# Antibody substitutions against a carrier domain-containing protein

The target was a carrier domain-containing protein from Actinomycetes.

Target sequence: MGIGKDEIIDILSGCDSAGLPETIDDDTLLVIDSYTAIWIQHLLEERHGIVVKLSGETTDIDSVSGLHALINRKLDVGHE

Starting antibody Fv, numbered sequentially along each chain: VH: EVQLVESGGGLVQPGKSLKLSCEASGFTFSSYDMHWVRQAPGRGLESVAYIIAGSDPTKYADAVKGRFTVSRDNAKNLLFLQMNILKSEDTAMYYCARDFLEDSYWGQGTMVTVSS VL: DIQMTQSPSSLPASLGDRVTINCQASQDVSFLLNWYQQKPGKAPKLLIYYTDKLADGVPSRFSGSGSGRDSSFTISSLESEDIGSYYCQQIYKSPFTFGPGTKLEIK

Structure prediction before any mutation:
Amino acid sequence: MGIGKDEIIDILSGCDSAGLPETIDDDTLLVIDSYTAIWIQHLLEERHGIVVKLSGETTDIDSVSGLHALINRKLDVGHE
Amino acid sequence: EVQLVESGGGLVQPGKSLKLSCEASGFTFSSYDMHWVRQAPGRGLESVAYIIAGSDPTKYADAVKGRFTVSRDNAKNLLFLQMNILKSEDTAMYYCARDFLEDSYWGQGTMVTVSS
Amino acid sequence: DIQMTQSPSSLPASLGDRVTINCQASQDVSFLLNWYQQKPGKAPKLLIYYTDKLADGVPSRFSGSGSGRDSSFTISSLESEDIGSYYCQQIYKSPFTFGPGTKLEIK
């Protein structure tokens, strides 16, 4: 199983660098810059031991669902 | 190899405008957030403007808000800084920088002098 | 804006010395702090990213440490090519502010 949306929302809620809203859900429009991507990468590794590269790959991601799909796609490649 | 080359600097009178350009090569420009950083003669570094890879949003230092506009043309690998209502305190070397992450790259800078 | 300070502002040292430069942020910046070297007339060069990670191609005599508000930068054995100015930078919250710099000189 991959990383759940609730965990992604929790990781985002701790990120102060990108000016994300205090309350984040599936309907929240996200702007994920390089610095937010590094924050997510760091916490995925720290909390779950998951090493993924997101910097440079989040330009078109504007939602929790989009971010969830990207992260889990990378985890599926790593399970081969 | 990654290269960033700034241009458009020069001597300009207070209240006038200049537009700086930065030409990028050696990487996929459209995938990277970009920055303008300035350094007044004999002074430290100051972040000026920031634009994400998707071109919005943009962010600015308080000292330049409402006067400077950062933009990019991803098809032409160009980053721009439109500087309006220039003041003497805007005199500085202006650097184009790729993001401030592990692969940090800076141009050599272009000098802007605002003097009467 | 997050205010950054550095100490000392000027640092004369001898070849072979261990040199330490300190950086303090006005608030917690987590691991999101970089160190740069700047030579006269040149753009800054990244030495340390994310507090303690050595940038590619940077000699192992350079290192960083710290957490939260307080970080330090160390050169284990000073070499003549290490003359220049050193800046810390927080990348936690925009605007990504720099410290005022430390000028390192050989005695």

All structures and binding effects were predicted by computer rather than measured.

## Mutant 1

One would expect the mutant with heavy Tyr50Arg and Ile52Leu and light Tyr50Asn to bind more weakly than the starting design, the first template. In CDR-H2, Tyr50 had hydrogen-bonded to target Asp33 and lain against Tyr35, while Ile52 grazed target Val31 and Asp33. In CDR-L2, Tyr50 had covered target Ile38. The mutant could not be placed reliably, but losing two aromatic rings plausibly hurt.

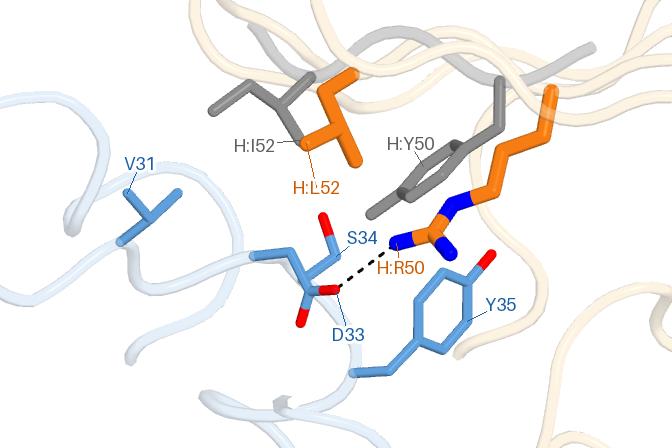
Heavy Tyr50Arg and Ile52Leu near target Val31, Asp33 and Tyr35, with old side chains gray, new ones orange and target residues blue. These views use one predicted model apiece and draw its polar contacts as dashes; the text counts only contacts that most of the models share.

## Mutant 2

The predicted verdict on heavy Asp99Tyr with light Lys93Ser and Phe96Ile was greatly reduced binding. Asp99 in CDR-H3 had just reached target Ser34 and Tyr35. In CDR-L3, Lys93 had brushed target Asp16 and Ser17, and Phe96 had pressed against Tyr35. No dependable complex emerged; added bulk at heavy 99 may have crowded the space around target Tyr35.

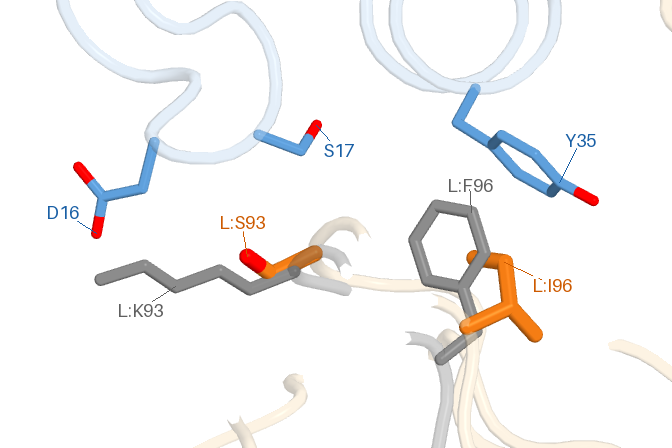
Light Lys93Ser and Phe96Ile with target Asp16, Ser17 and Tyr35.

## Mutant 3

With heavy Lys59Val and light Tyr50Phe and Tyr92Ser, predicted binding deteriorated. Light Phe50 still covered target Ile38, so that contact needed no hydroxyl. The small Ser92 in CDR-L3 retained little of tyrosine's contact with target Asp16, and Val59 in CDR-H2 lost lysine's faint contact with target Ser17 and Ala18. Light Phe31 also left target Ile38, although heavy Ile52 and Leu101 gained some packing.

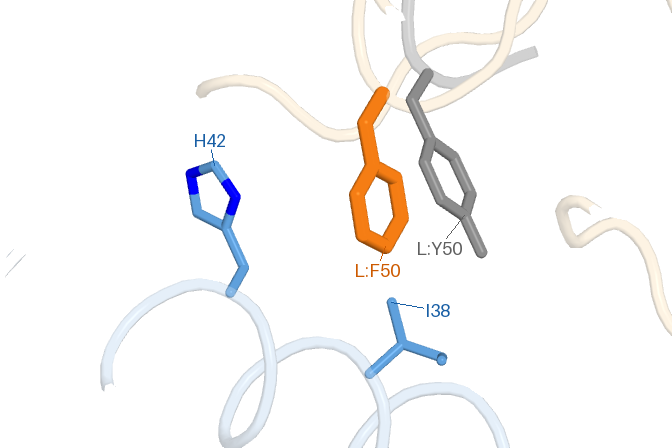
Light Tyr50Phe beside target Ile38 and His42.

## Mutant 4

Heavy Tyr50Lys and Asp99Leu with light Lys93Glu would be expected to bind far more weakly than the template. The binding mode was unresolved. Lysine could not supply the ring that heavy Tyr50 had laid against target Tyr35, leucine again added bulk at heavy 99, and light Glu93 risked repelling target Asp16.

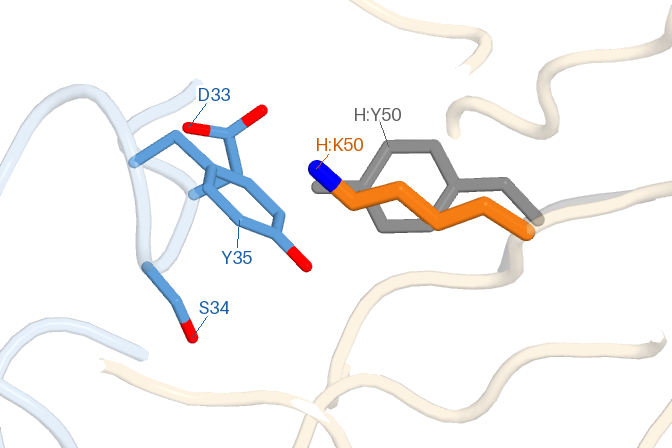
Heavy Tyr50Lys, overlaid on the earlier design's pose, with target Asp33, Ser34 and Tyr35.

## Mutant 5

The computed verdict on heavy Asp33Arg with light Tyr92His and Lys93Asn was reduced binding. Heavy Asp33, in CDR-H1, had sat near the target's own Asp33, so reversing its charge might seem attractive. However, it had also hydrogen-bonded to the side chain and backbone of target Ser34, a role that probably suited a carboxylate better. Without a trustworthy structure, neither this nor the changes beside target Asp16 could be assessed.

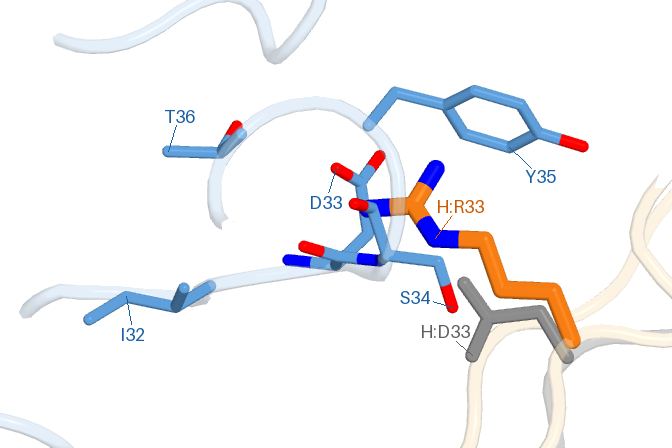
Heavy Asp33Arg, overlaid on the earlier design's pose, near target Asp33, Ser34 and Tyr35.

## Mutant 6

With heavy Asp33Glu and Asp99Gly and light Ser30Phe, predicted binding improved. The longer Glu33 kept both hydrogen bonds to target Ser34 and added packing against target Asp33 and Ser34. Gly99 removed a charge beside target Tyr35. In CDR-L1, Phe30 lay against target Trp39, which serine had scarcely reached, and light Leu32 and Tyr92 joined it there. Covering that large hydrophobic ring probably helped, though no substitution was tested alone. All three entered the template.

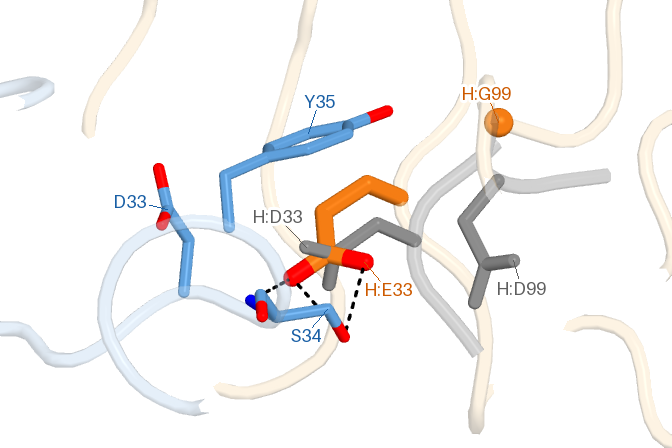
Heavy Asp33Glu and Asp99Gly with target Asp33, Ser34 and Tyr35.

## Mutant 7

One would expect heavy Tyr50Phe and Gly54Asp with light Phe31Leu to bind more weakly than the new template. Heavy Phe50 stayed against target Tyr35 but lacked the hydroxyl that had bonded to target Asp33. In CDR-L1, Phe31 had spanned target Ile38, Trp39 and His42, whereas leucine reached only His42. Asp54 in CDR-H2 made no lasting contact. A new hydrogen bond from light Tyr92 to the target Gly14 backbone apparently did not compensate.

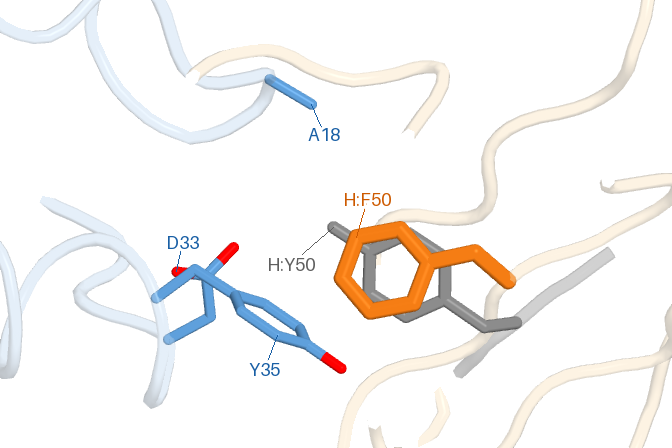
Heavy Tyr50Phe with target Ala18, Asp33 and Tyr35.

## Mutant 8

The predicted verdict on heavy Leu101Glu with light Phe30Pro and Phe31Tyr was sharply reduced binding. Leu101 in CDR-H3 had rested on target Ser34, Tyr35 and Ile38. Glutamate hydrogen-bonded to Ser34 but left Tyr35, and its charge was probably unwelcome beside Ile38. Light Pro30 still met target Trp39, but Tyr31 held only His42. Heavy Phe100 and Pro57 also lost their packing on target Tyr35 and Val31, respectively.

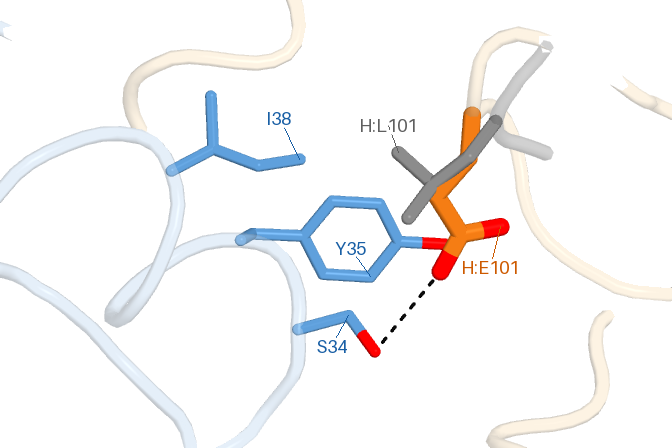
Heavy Leu101Glu with target Ser34, Tyr35 and Ile38.

## Mutant 9

With heavy Gly99Met and light Phe31Met and Ser94Ile, modelled binding deteriorated severely. No reliable arrangement was found. Methionine refilled heavy 99 beside target Tyr35, consistent with crowding there, and light 31 lost the ring that had spanned three target residues. Ser94 in CDR-L3 had made no consistent contact.

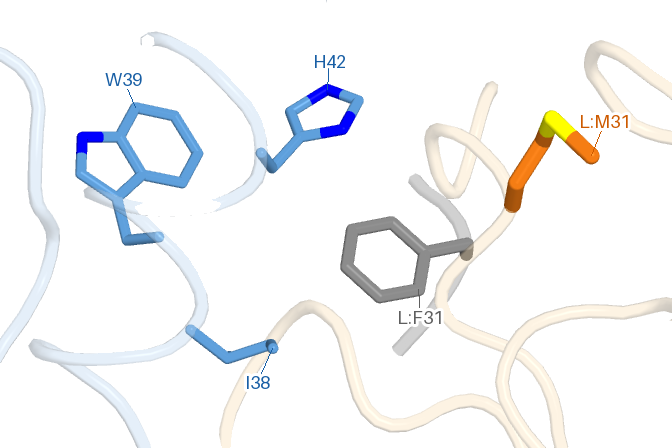
Light Phe31Met with target Ile38, Trp39 and His42.

## Mutant 10

Heavy Leu101Ser with light Phe30Tyr and Lys93Ser would be expected to bind more weakly than the template. Serine gave up all of leucine's packing on target Ser34, Tyr35 and Ile38, while light Tyr30 stayed on Trp39. Light Ser93 gained a hydrogen bond to target Asp16, and light Tyr92 one to the Gly14 backbone, but these seemingly could not replace the hydrophobic contact.

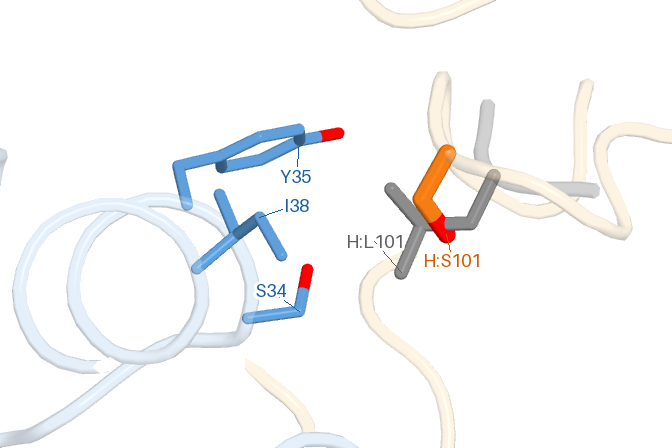
Heavy Leu101Ser with target Ser34, Tyr35 and Ile38.

## Mutant 11

The computed verdict on heavy Lys59Pro with light Phe31Lys and Tyr92Asp was reduced binding. Neither residue at heavy 59 held the target steadily. Light Lys31 merely grazed target His42, and Asp92 left Ser17 and hardly reached Trp39, so two rings on a largely hydrophobic patch had become charges. Contacts shifted elsewhere too: heavy Glu102 gained a salt bridge to target Lys53, while heavy Leu101 left target Tyr35.

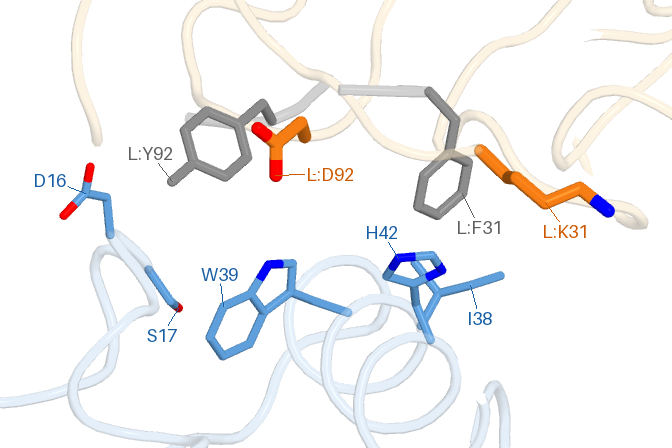
Light Phe31Lys and Tyr92Asp with target Ser17, Ile38, Trp39 and His42.

## Mutant 12

With heavy Phe100Val and light Tyr92His and Phe96Leu, predicted binding deteriorated greatly. Phe100 in CDR-H3 had both packed against target Tyr35 and hydrogen-bonded to it through its backbone; valine did neither. Light Leu96 still met target Tyr35, and His92 kept Trp39 but lost Ser17. Removing two rings around Tyr35 was the likeliest cause.

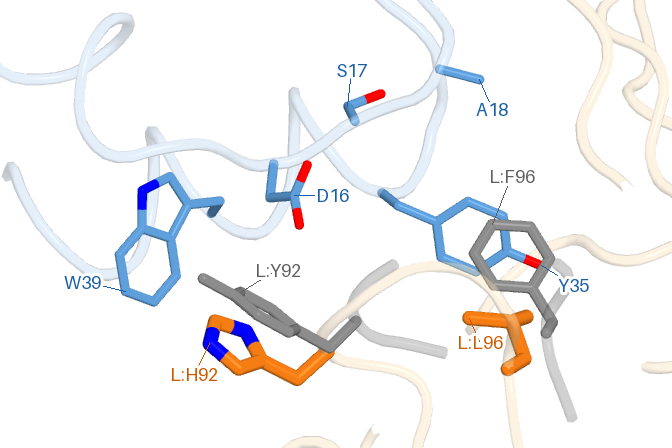
Light Tyr92His and Phe96Leu with target Ser17, Tyr35 and Trp39.

## Mutant 13

One would expect light Leu32Ile, Ile91Thr and Tyr92Leu to bind more tightly than the template. Ile32 in CDR-L1 stayed on target Trp39, and Thr91 in CDR-L3, like isoleucine, only brushed Tyr35. Leu92 kept Trp39, exchanged Ser17 for Cys15, and formed a backbone-to-backbone hydrogen bond with target Asp16.

Light Ser94 made a second such bond to Asp16, light Lys93 reached target Cys15, and heavy Lys59 formed a salt bridge with Asp16, although light Phe31 left Trp39. The smaller, still hydrophobic leucine may have let CDR-L3 settle against the target loop. All three substitutions were carried forward.

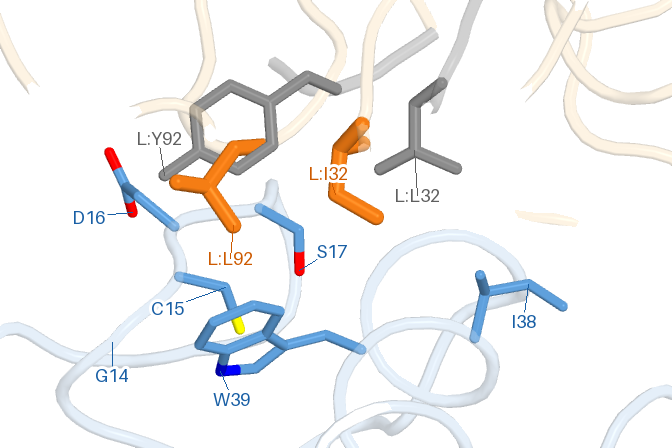
Light Tyr92Leu and Leu32Ile with target Cys15, Asp16, Ser17 and Trp39.

## Mutant 14

The predicted verdict on heavy Gly99Asp with light Tyr50His and Lys93Glu was greatly reduced binding. Heavy Asp99 only grazed target Tyr35, and light His50 still covered Ile38. Light Lys93 had packed on target Cys15 and Asp16, whereas glutamate brought a like charge near Asp16. Repulsion may have loosened this loop, since the heavy Lys59 salt bridge, the light Leu92 contact with Cys15 and a heavy Tyr50 hydrogen bond to the target Ala18 backbone all disappeared.

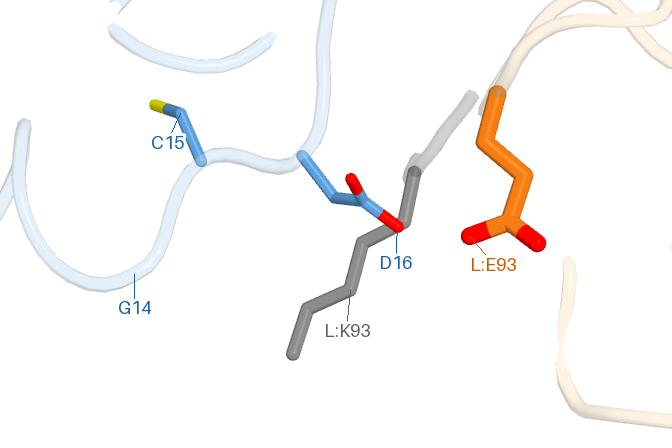
Light Lys93Glu with target Gly14, Cys15 and Asp16.

## Mutant 15

With heavy Glu33Asp and light Phe30Tyr and Leu92Tyr, modelled binding deteriorated sharply. The shorter heavy Asp33 kept its bonds to target Ser34 but lost its packing on target Asp33, Ser34 and Tyr35. Light Tyr30 stayed on target Trp39. Light Tyr92 engaged Ser17 but gave up Cys15 and the backbone bond to Asp16. Heavy Tyr50 also lost target Ala18 and Tyr35. These two reversions suggested that side-chain size mattered, without separating their effects.

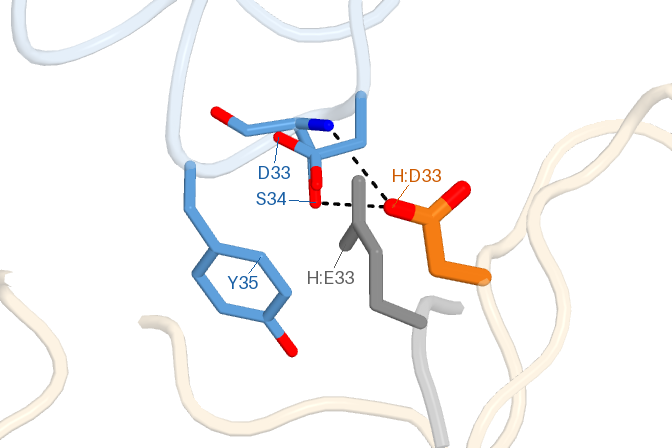
Heavy Glu33Asp with target Asp33, Ser34 and Tyr35.

## Mutant 16

Heavy Pro57Arg and Lys59Val with light Leu92Phe would be expected to bind more weakly than the template. In CDR-H2, Arg57 kept target Val31 and traded packing on Ala18 for a hydrogen bond to its backbone, but uncharged Val59 could not form the salt bridge to target Asp16. Light Phe92 held target Trp39 while losing Cys15 and the Asp16 backbone bond, again suggesting that a ring fitted less well than leucine.

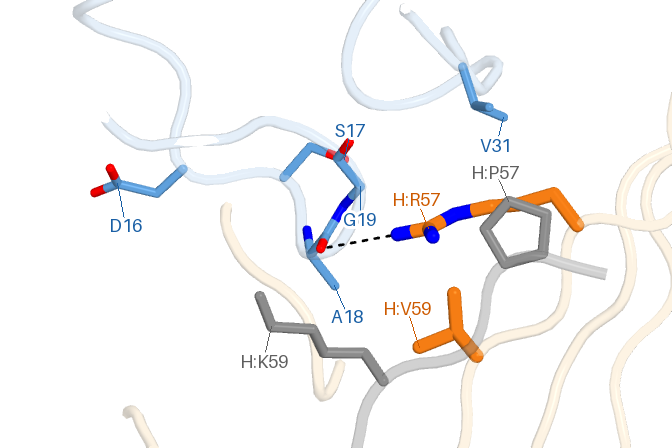
Heavy Pro57Arg and Lys59Val with target Asp16, Ala18 and Val31.

## What the target wanted

Mutant 13 was the best design, combining heavy Asp33Glu and Asp99Gly with light Ser30Phe, Leu32Ile, Ile91Thr and Tyr92Leu. Its predicted binding was far better than the starting design's, with moderate confidence in the interface.

Final sequence: VH: EVQLVESGGGLVQPGKSLKLSCEASGFTFSSYEMHWVRQAPGRGLESVAYIIAGSDPTKYADAVKGRFTVSRDNAKNLLFLQMNILKSEDTAMYYCARGFLEDSYWGQGTMVTVSS VL: DIQMTQSPSSLPASLGDRVTINCQASQDVFFILNWYQQKPGKAPKLLIYYTDKLADGVPSRFSGSGSGRDSSFTISSLESEDIGSYYCQQTLKSPFTFGPGTKLEIK

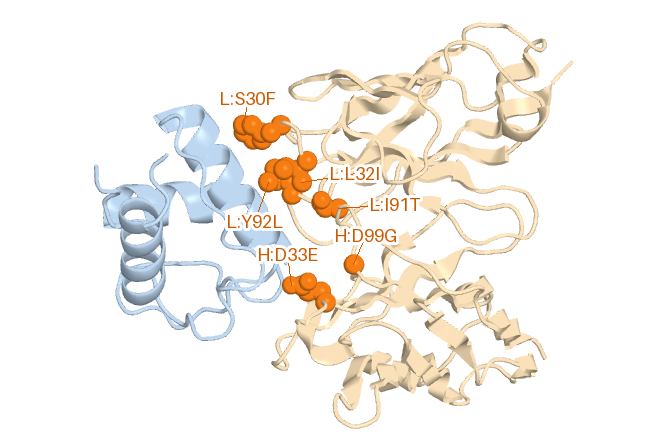
The final complex, with the target pale blue, the antibody pale orange and side chains that differ from the start as orange spheres.

Substitutions always came in threes, so individual preferences remained inferences. Around target Tyr35, the predictions favored rings at heavy His35, Tyr50 and Phe100 and light Phe96, hydrophobic Leu101 in the heavy chain, and glycine at heavy 99. Heavy Glu33 suited target Ser34, and the heavy Tyr50 hydroxyl suited target Asp33. Over target Ile38, Trp39 and His42, they favored hydrophobic cover from light Phe30, Phe31, Ile32 and Tyr50.

At the target's Cys15 to Ala18 loop, they favored light Leu92, backbone hydrogen bonds from light 92 and 94, and lysines at heavy 59 and light 93. They argued against larger residues at heavy 99, polar ones at heavy 101, replacing light Phe31, stripping rings from around target Tyr35, and placing negative charge beside target Asp16.